Changing a minibinder against a DUF861 protein

The target is a DUF861 domain-containing protein from Actinomycetes, possibly a single domain of it. Its site spans strands and loops, mixing aromatic and aliphatic side chains with charged ones. The binder is a helical protein of 88 residues. All structures and outcomes here are computed, and none comes from an experiment.

Target sequence: MTIHASSTGVFEGIPDSGLLLPPTATPLSGDIHTRTSELFAPAGAKSSVGFWQASVGRSHWNFEDYSEAILVLAGRVVVTEDGGEPVALGPGDVAVFPLGWTGEWDVTEELRKFYVVFP

Starting binder: GKLSKEEIKAVVKKYVEKMKDIENPTKEDAIAAARELAKELVEKSGGKLSKEEIVIALLEFYKKGMGMSAERLGLANIQLQAIVKEVQ

A model of the two together, with the target as the first chain:
């Protein structure tokens, strides 16, 4: 059976997933509120797919256990790998955070993204 | 007494390894292991660990034992808070 969703309707009533917390992501500038709707996340799977929303704020991320590809659907985020240059992302932009990526996410407008977590 | 960071990590690792021994683990398997982990931390510390210290240990267990991303850990957090409240 095909598992599917529309990106335009998924954020209405998107489930609360609380504050962004370590160990993978550490808020740097106060509380960051998140919401998450999983599309595909079976127990024991190494991959997951879904939609995520985050309020404005800076956080440090450590992708020590997985990679993630994202498509920004709304909002703005500047991502800066540790030791690297900032990359500004807005609606329509795609980014991949390969296994081992560490750096900052600076959400400057409430972010809505489609994500794929993978090995 | 209170547990060291190293002792907490050792307990977490024990439960991570138990999850790896389960073929096709379910959400219920993870919840059960998390509950036992939290109970063990309370017992070994004589109840001296804070709620936050126990939640952090449970999040590390979910991350390592179930491969949970930051997005999934956020969804699990409410359940983890309830487990900590139950065992304290």

In the starting model, binder helix 4 sets A70 against target T24 and W61, E71 against W52 and Y115, and L75 against S17, T36 and E38. Binder E71 and R72 form salt bridges with target K113 and E38, respectively. Each design is built on the best so far, the working design, and compared with it. Changes always refer to the binder.

The first design, E60K, S69N and N77I, is predicted to be a poorer binder than the start. Binder S69 originally rests against target Y66 and V117, while E60 and N77 only graze the target. Asparagine may fit serine's space badly, but the new complex is too uncertain to tell.

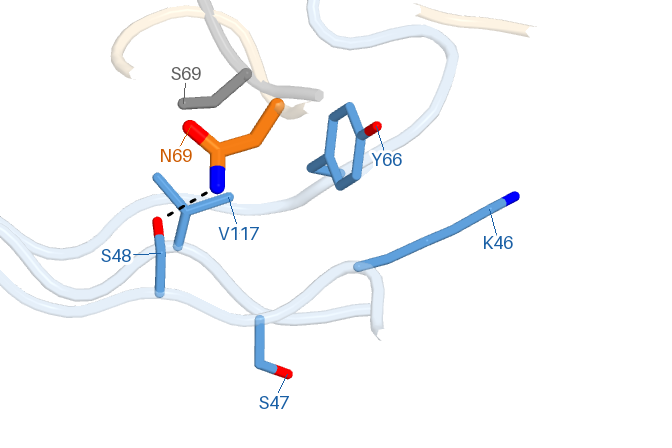
S69N near target S48, Y66 and V117, with the old side chain gray, the new one orange and target residues blue. Throughout, dashed lines are the polar contacts of just the one model drawn; the text goes by what most predictions agree on, which may be fewer bonds.

For S69N, R72T and L75W, the computed effect is strongly unfavorable. No reliable placement emerges. Threonine cannot reproduce the salt bridge from binder R72 to target E38, and tryptophan may be too bulky for the surface that L75 covers.

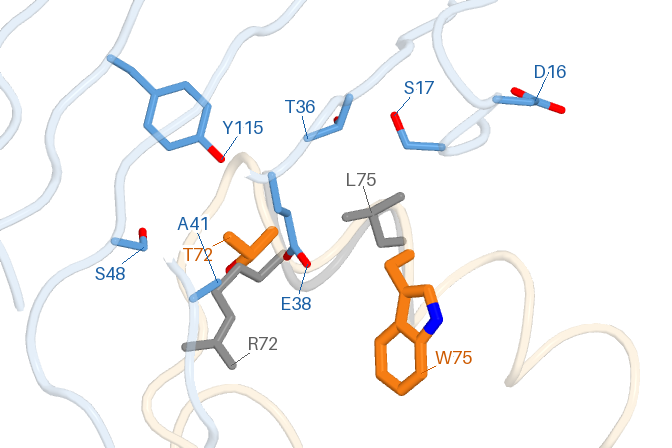
L75W and R72T with target S17, T36, E38 and A41.

With A70D, E71K and N77Y in place, the binder is expected to bind far worse. The new contacts are unresolved, but aspartate would bring charge against target W61, and lysine could turn the attraction to target K113 into repulsion.

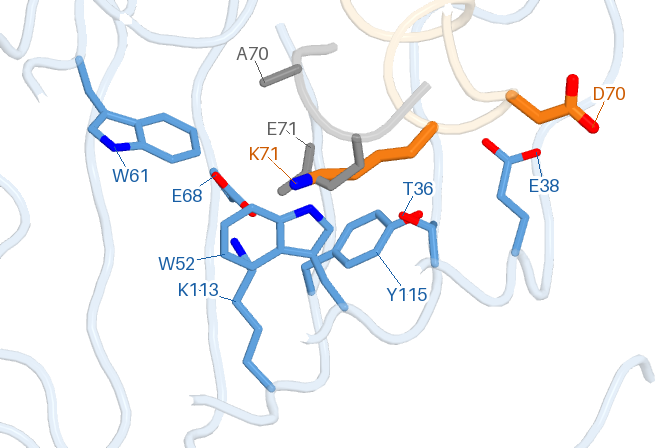
E71K and A70D with target W52, W61, E68 and K113.

The pair R72Y and N77Y sharply reduces predicted affinity. Binder R72 normally pairs with target E38 and hydrogen-bonds to the backbone of target A41. A rigid, neutral tyrosine is unlikely to do both jobs, although its position here is uncertain.

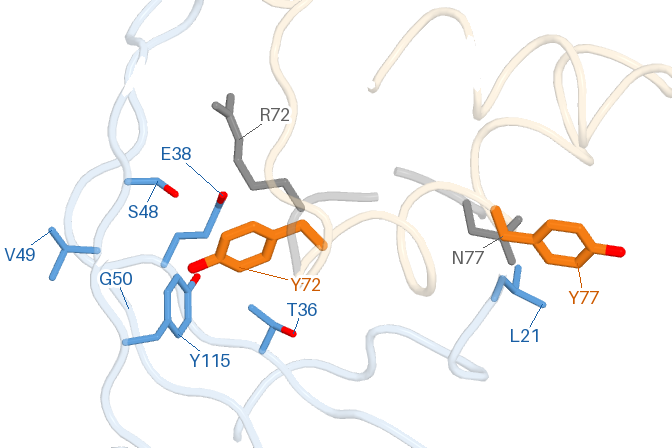
R72Y and N77Y overlaid on the earlier pose, with target L21, E38 and S48.

Swapped into the working design, L59M, M66V and R72Y greatly impair modelled binding. Binder L59 ordinarily leans on target L21, and M66 brushes the target loop around G44. No dependable arrangement replaces these contacts. The recurrence of R72Y suggests that arginine matters, without isolating it.

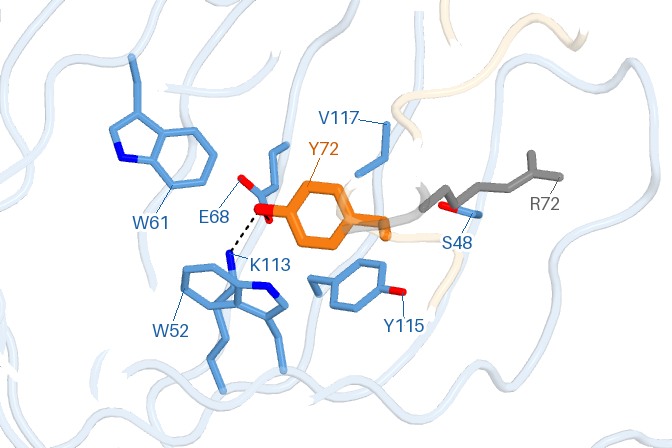
R72Y with target W52, W61, E68 and Y115.

The prediction for K64G, S69Y and A70I is much weaker binding. Glycine gives up the salt bridge to target D65, and larger side chains may crowd target Y66 and W61, where binder S69 and A70 sit. The resulting geometry is unclear.

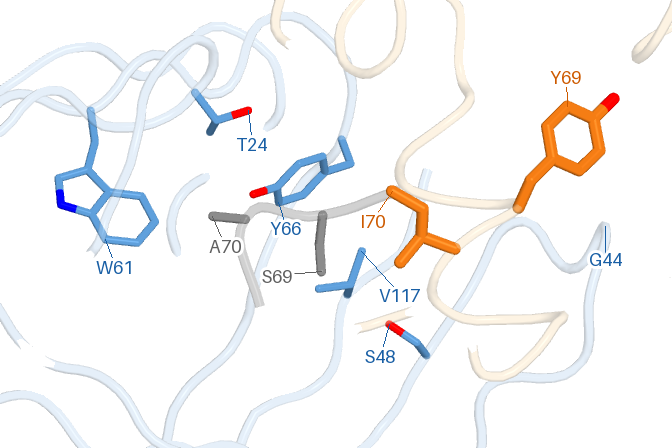
A70I and S69Y overlaid on the earlier pose, with target T24, W61, Y66 and V117.

K63L, E71K and G74H give what is predicted to be a far poorer binder. It cannot be placed with confidence. Leucine lacks the charge that links binder K63 to target E64 and D65, lysine again reverses the charge facing target K113, and histidine adds bulk near target S17.

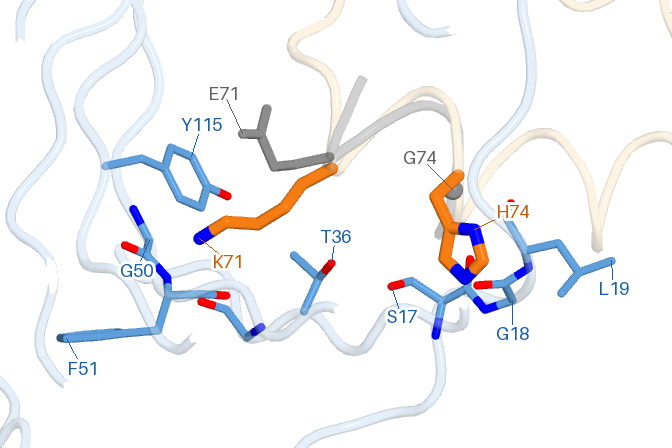
E71K and G74H overlaid on the earlier pose, with target S17, T36 and Y115.

The modelled effect of A70G, E71M and N77D is strongly unfavorable. Without a trustworthy complex, the reasons are inferences: glycine removes the methyl group touching target W61 and may loosen the helix, while methionine cannot form a salt bridge with target K113.

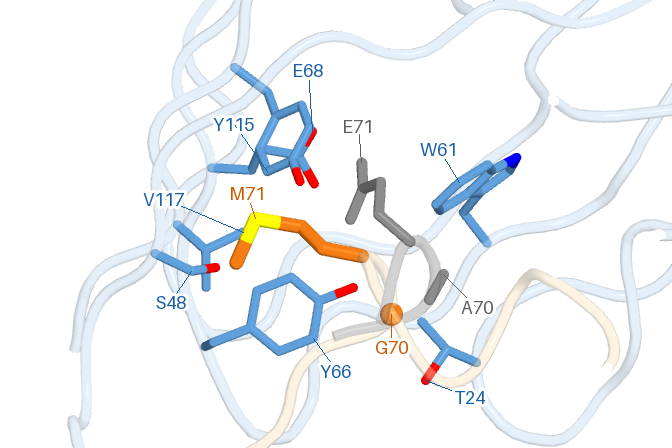
E71M and A70G overlaid on the earlier pose, with target T24, W61 and Y115.

Carrying K63L, K64L and N77G, the binder is expected to bind much worse. Its placement is unsettled. The lysines facing acidic target E64 and D65 become hydrophobic, but glycine within helix 4 could also be responsible.

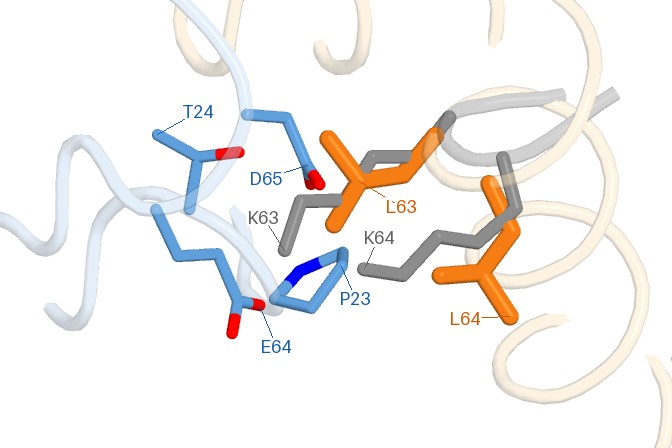
K63L and K64L overlaid on the earlier pose, with target P23, E64 and D65.

Together, L59I, S69E and E71Y greatly lower computed affinity. The new contacts cannot be read reliably. Glutamate would put a longer, charged side chain beside target Y66 and V117, and tyrosine forfeits the charge pairing with target K113.

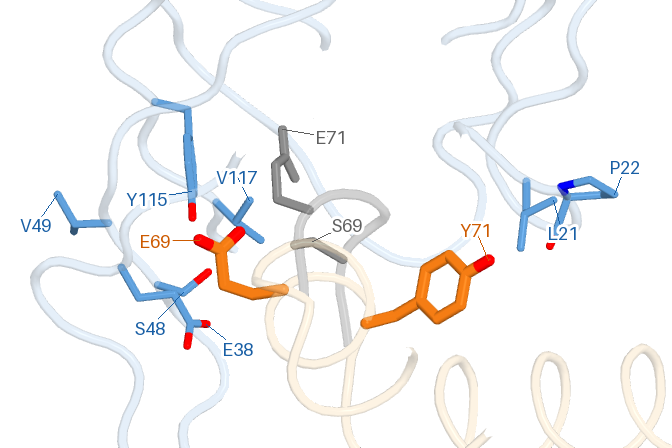
E71Y and S69E overlaid on the earlier pose, with target S48, Y115 and V117.

Introducing P25D, A70L and L75H severely impairs predicted binding. No clear binding mode remains. Leucine may overfill alanine's place by target T24 and W61, and polar histidine may pack less well than binder L75 across target S17, T36 and E38.

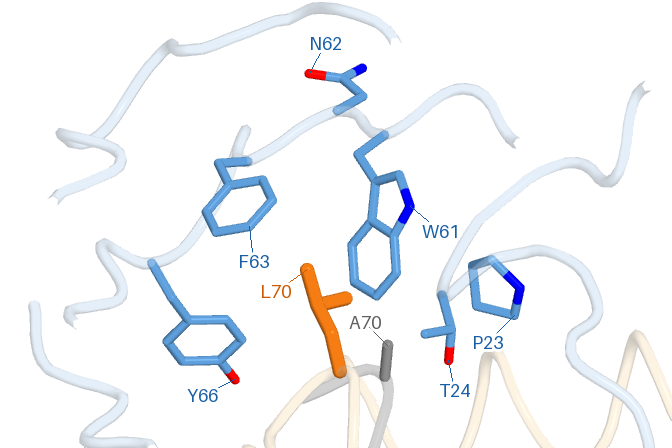
A70L with target T24, W61 and Y66.

For K63P, E71I and L75K, the model gives weaker binding. The arrangement is doubtful, but the changes remove the charges that pair with target E64, D65 and K113, and replace a packing leucine with lysine. Proline may also distort helix 3.

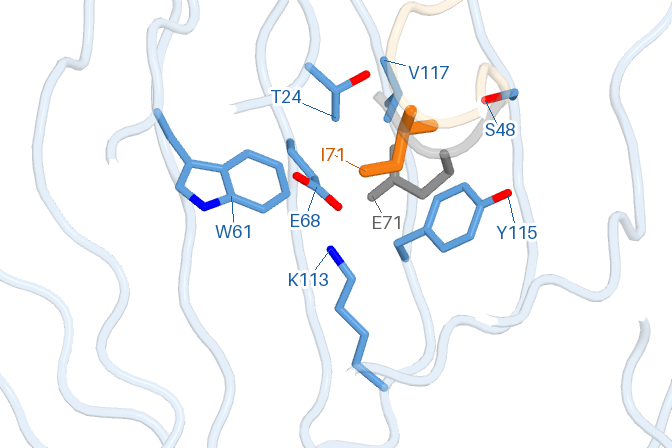
E71I with target W61, E68, K113 and Y115.

F61Y with K64P is predicted to be about on par with the working design, which is kept. Binder position 61 has no lasting target contact before or after. The salt bridges from binder K64 to target D65 and from K63 to target E64 disappear, while binder L73 and N77 settle on target L21, and I78 on target D16. Those bridges therefore seem replaceable, perhaps offset by the new packing.

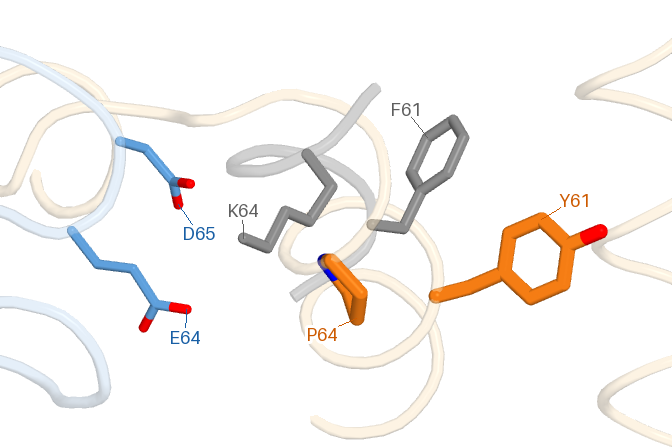
K64P and F61Y with target E64 and D65.

The computed effect of M66E and A70P is favorable, and this becomes the working design. Binder E66 lies against target K46, where methionine only skimmed the neighboring loop residues. P70 keeps alanine's packing on target T24 and W61 and adds A25, though the backbone hydrogen bond to target Y66 goes. Binder I78 gains target D16 and S17, while K63 and K64 lose contacts. Proline often suits the start of a helix and may steady this one, but either change could account for the gain.

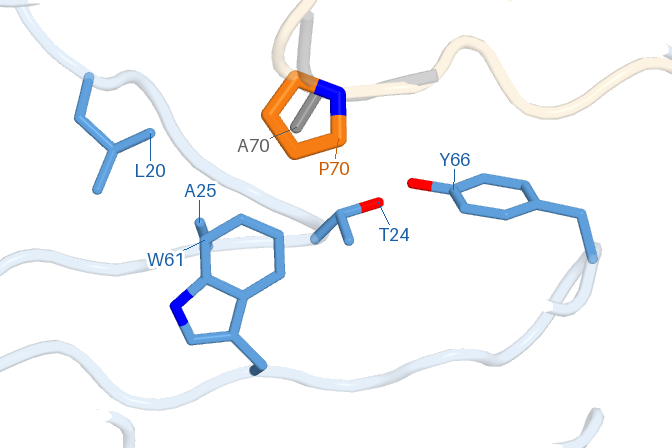
A70P with target L20, T24, A25 and W61.

With K20V, M68N and L73V added, the binder is expected to bind worse, so they are set aside. Binder N68 hydrogen-bonds to target T24 and D65, and K27 gains a salt bridge with target E38, while V73 loses leucine's light touch on target L21 and P22. These contacts do not readily explain the decline. Binder position 20 makes no steady target contact, though valine there might weaken helix 1.

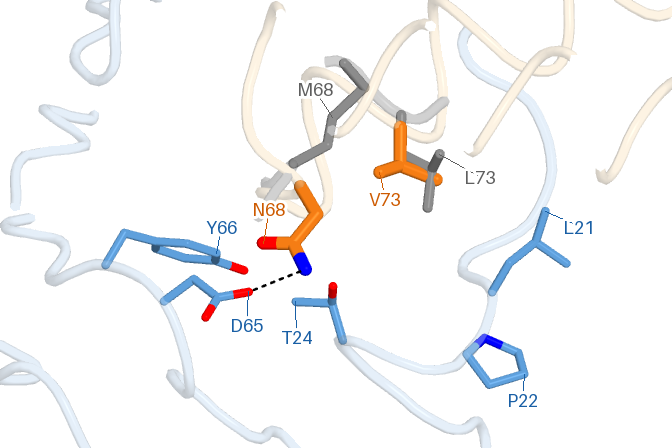
M68N and L73V with target L21, T24 and D65.

The combination G67A, S69N and I78A sharply reduces predicted affinity. No convincing complex forms in the model. Alanine probably falls short of target D16 and S17, which binder I78 reaches, and the other changes may disturb the loop holding S69 against target Y66.

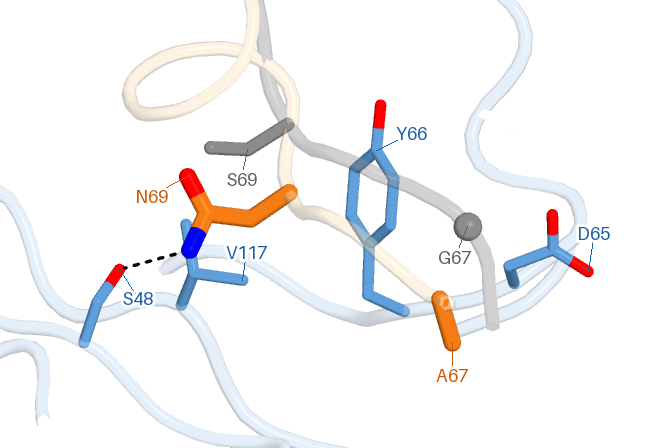
S69N and G67A with target D65, Y66 and V117.

Placed in the working design, L58V, E66S and L73I greatly impair computed binding. The new geometry is uncertain. Serine may lose the contact with target K46, and although both leucines only brush target L21, their beta-branched replacements could disrupt the binder's own helices.

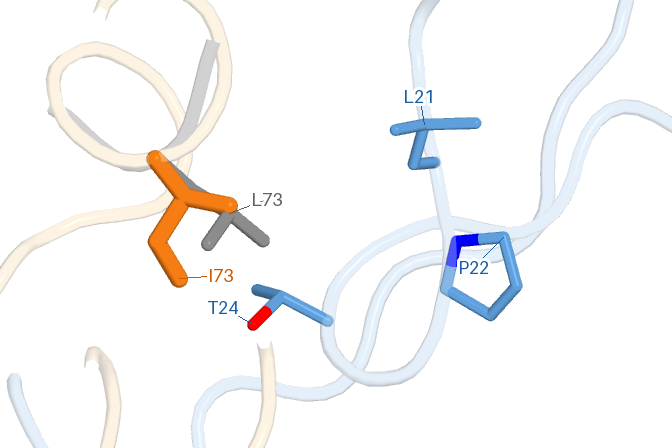
L73I with target L21, P22 and T24.

The prediction for M68N, L73V and L80A is greatly improved binding, and all are carried forward. Where binder M68 made only glancing contact, N68 rests on target P23 and makes a backbone hydrogen bond to T24. Binder V73 now packs against target L21, P25 meets target A43, and K27 engages target E38 and the A41 backbone. The same M68N and L73V fare worse alongside K20V, so adding L80A, keeping K20, or both makes the difference. Neither position steadily touches the target, which suggests an indirect effect through the binder's fold.

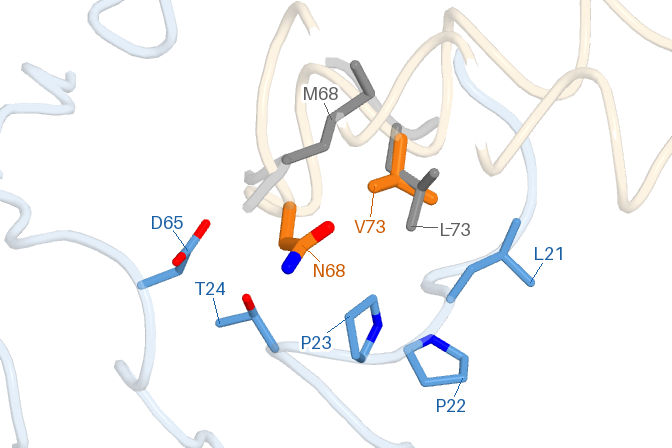
M68N and L73V with target L21, P23 and T24.

This last design is the best overall. It carries M66E, M68N, A70P, L73V and L80A, has a confidently modelled interface, and is predicted to bind far better than the start.

Final binder: GKLSKEEIKAVVKKYVEKMKDIENPTKEDAIAAARELAKELVEKSGGKLSKEEIVIALLEFYKKGEGNSPERVGLANIQAQAIVKEVQ

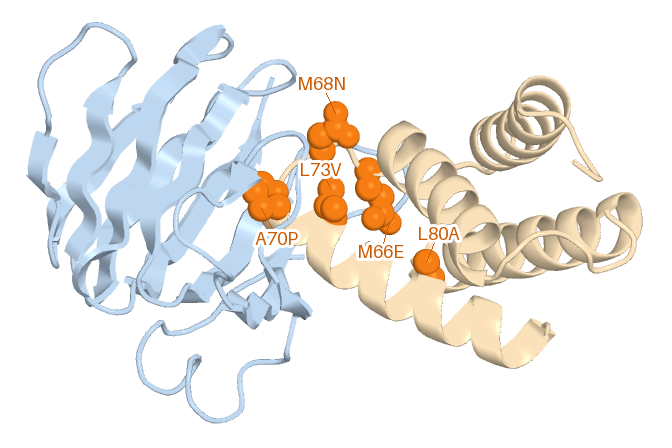
The final complex, with the target pale blue, the binder pale orange and side chains that differ from the start as orange spheres.

Against this target, the predictions favor an interface carried by binder helix 4 and the loop before it. They favor asparagine at 68 by target P23 and T24, a small serine at 69 against target Y66 and V117, and a compact proline at 70 against target L20, T24 and W61. Binder 71 is best left acidic for target K113, despite nearby target E68. Arginine at 72 reaches both target E38 and the backbone of the adjoining loop, with binder K27 also pairing with E38. Aliphatic side chains at 73, 75 and 78 cover target L21, T36, S17 and D16, and binder N77 also rests on L21.

The predictions disfavor designs that enlarge 69, put aspartate, glycine or a large aliphatic residue at 70, remove the charges at 71 or 72, or replace leucine at 75. Because the changes come in groups, each of these preferences is an inference, and positions away from the interface may decide whether the same interface changes help or hurt.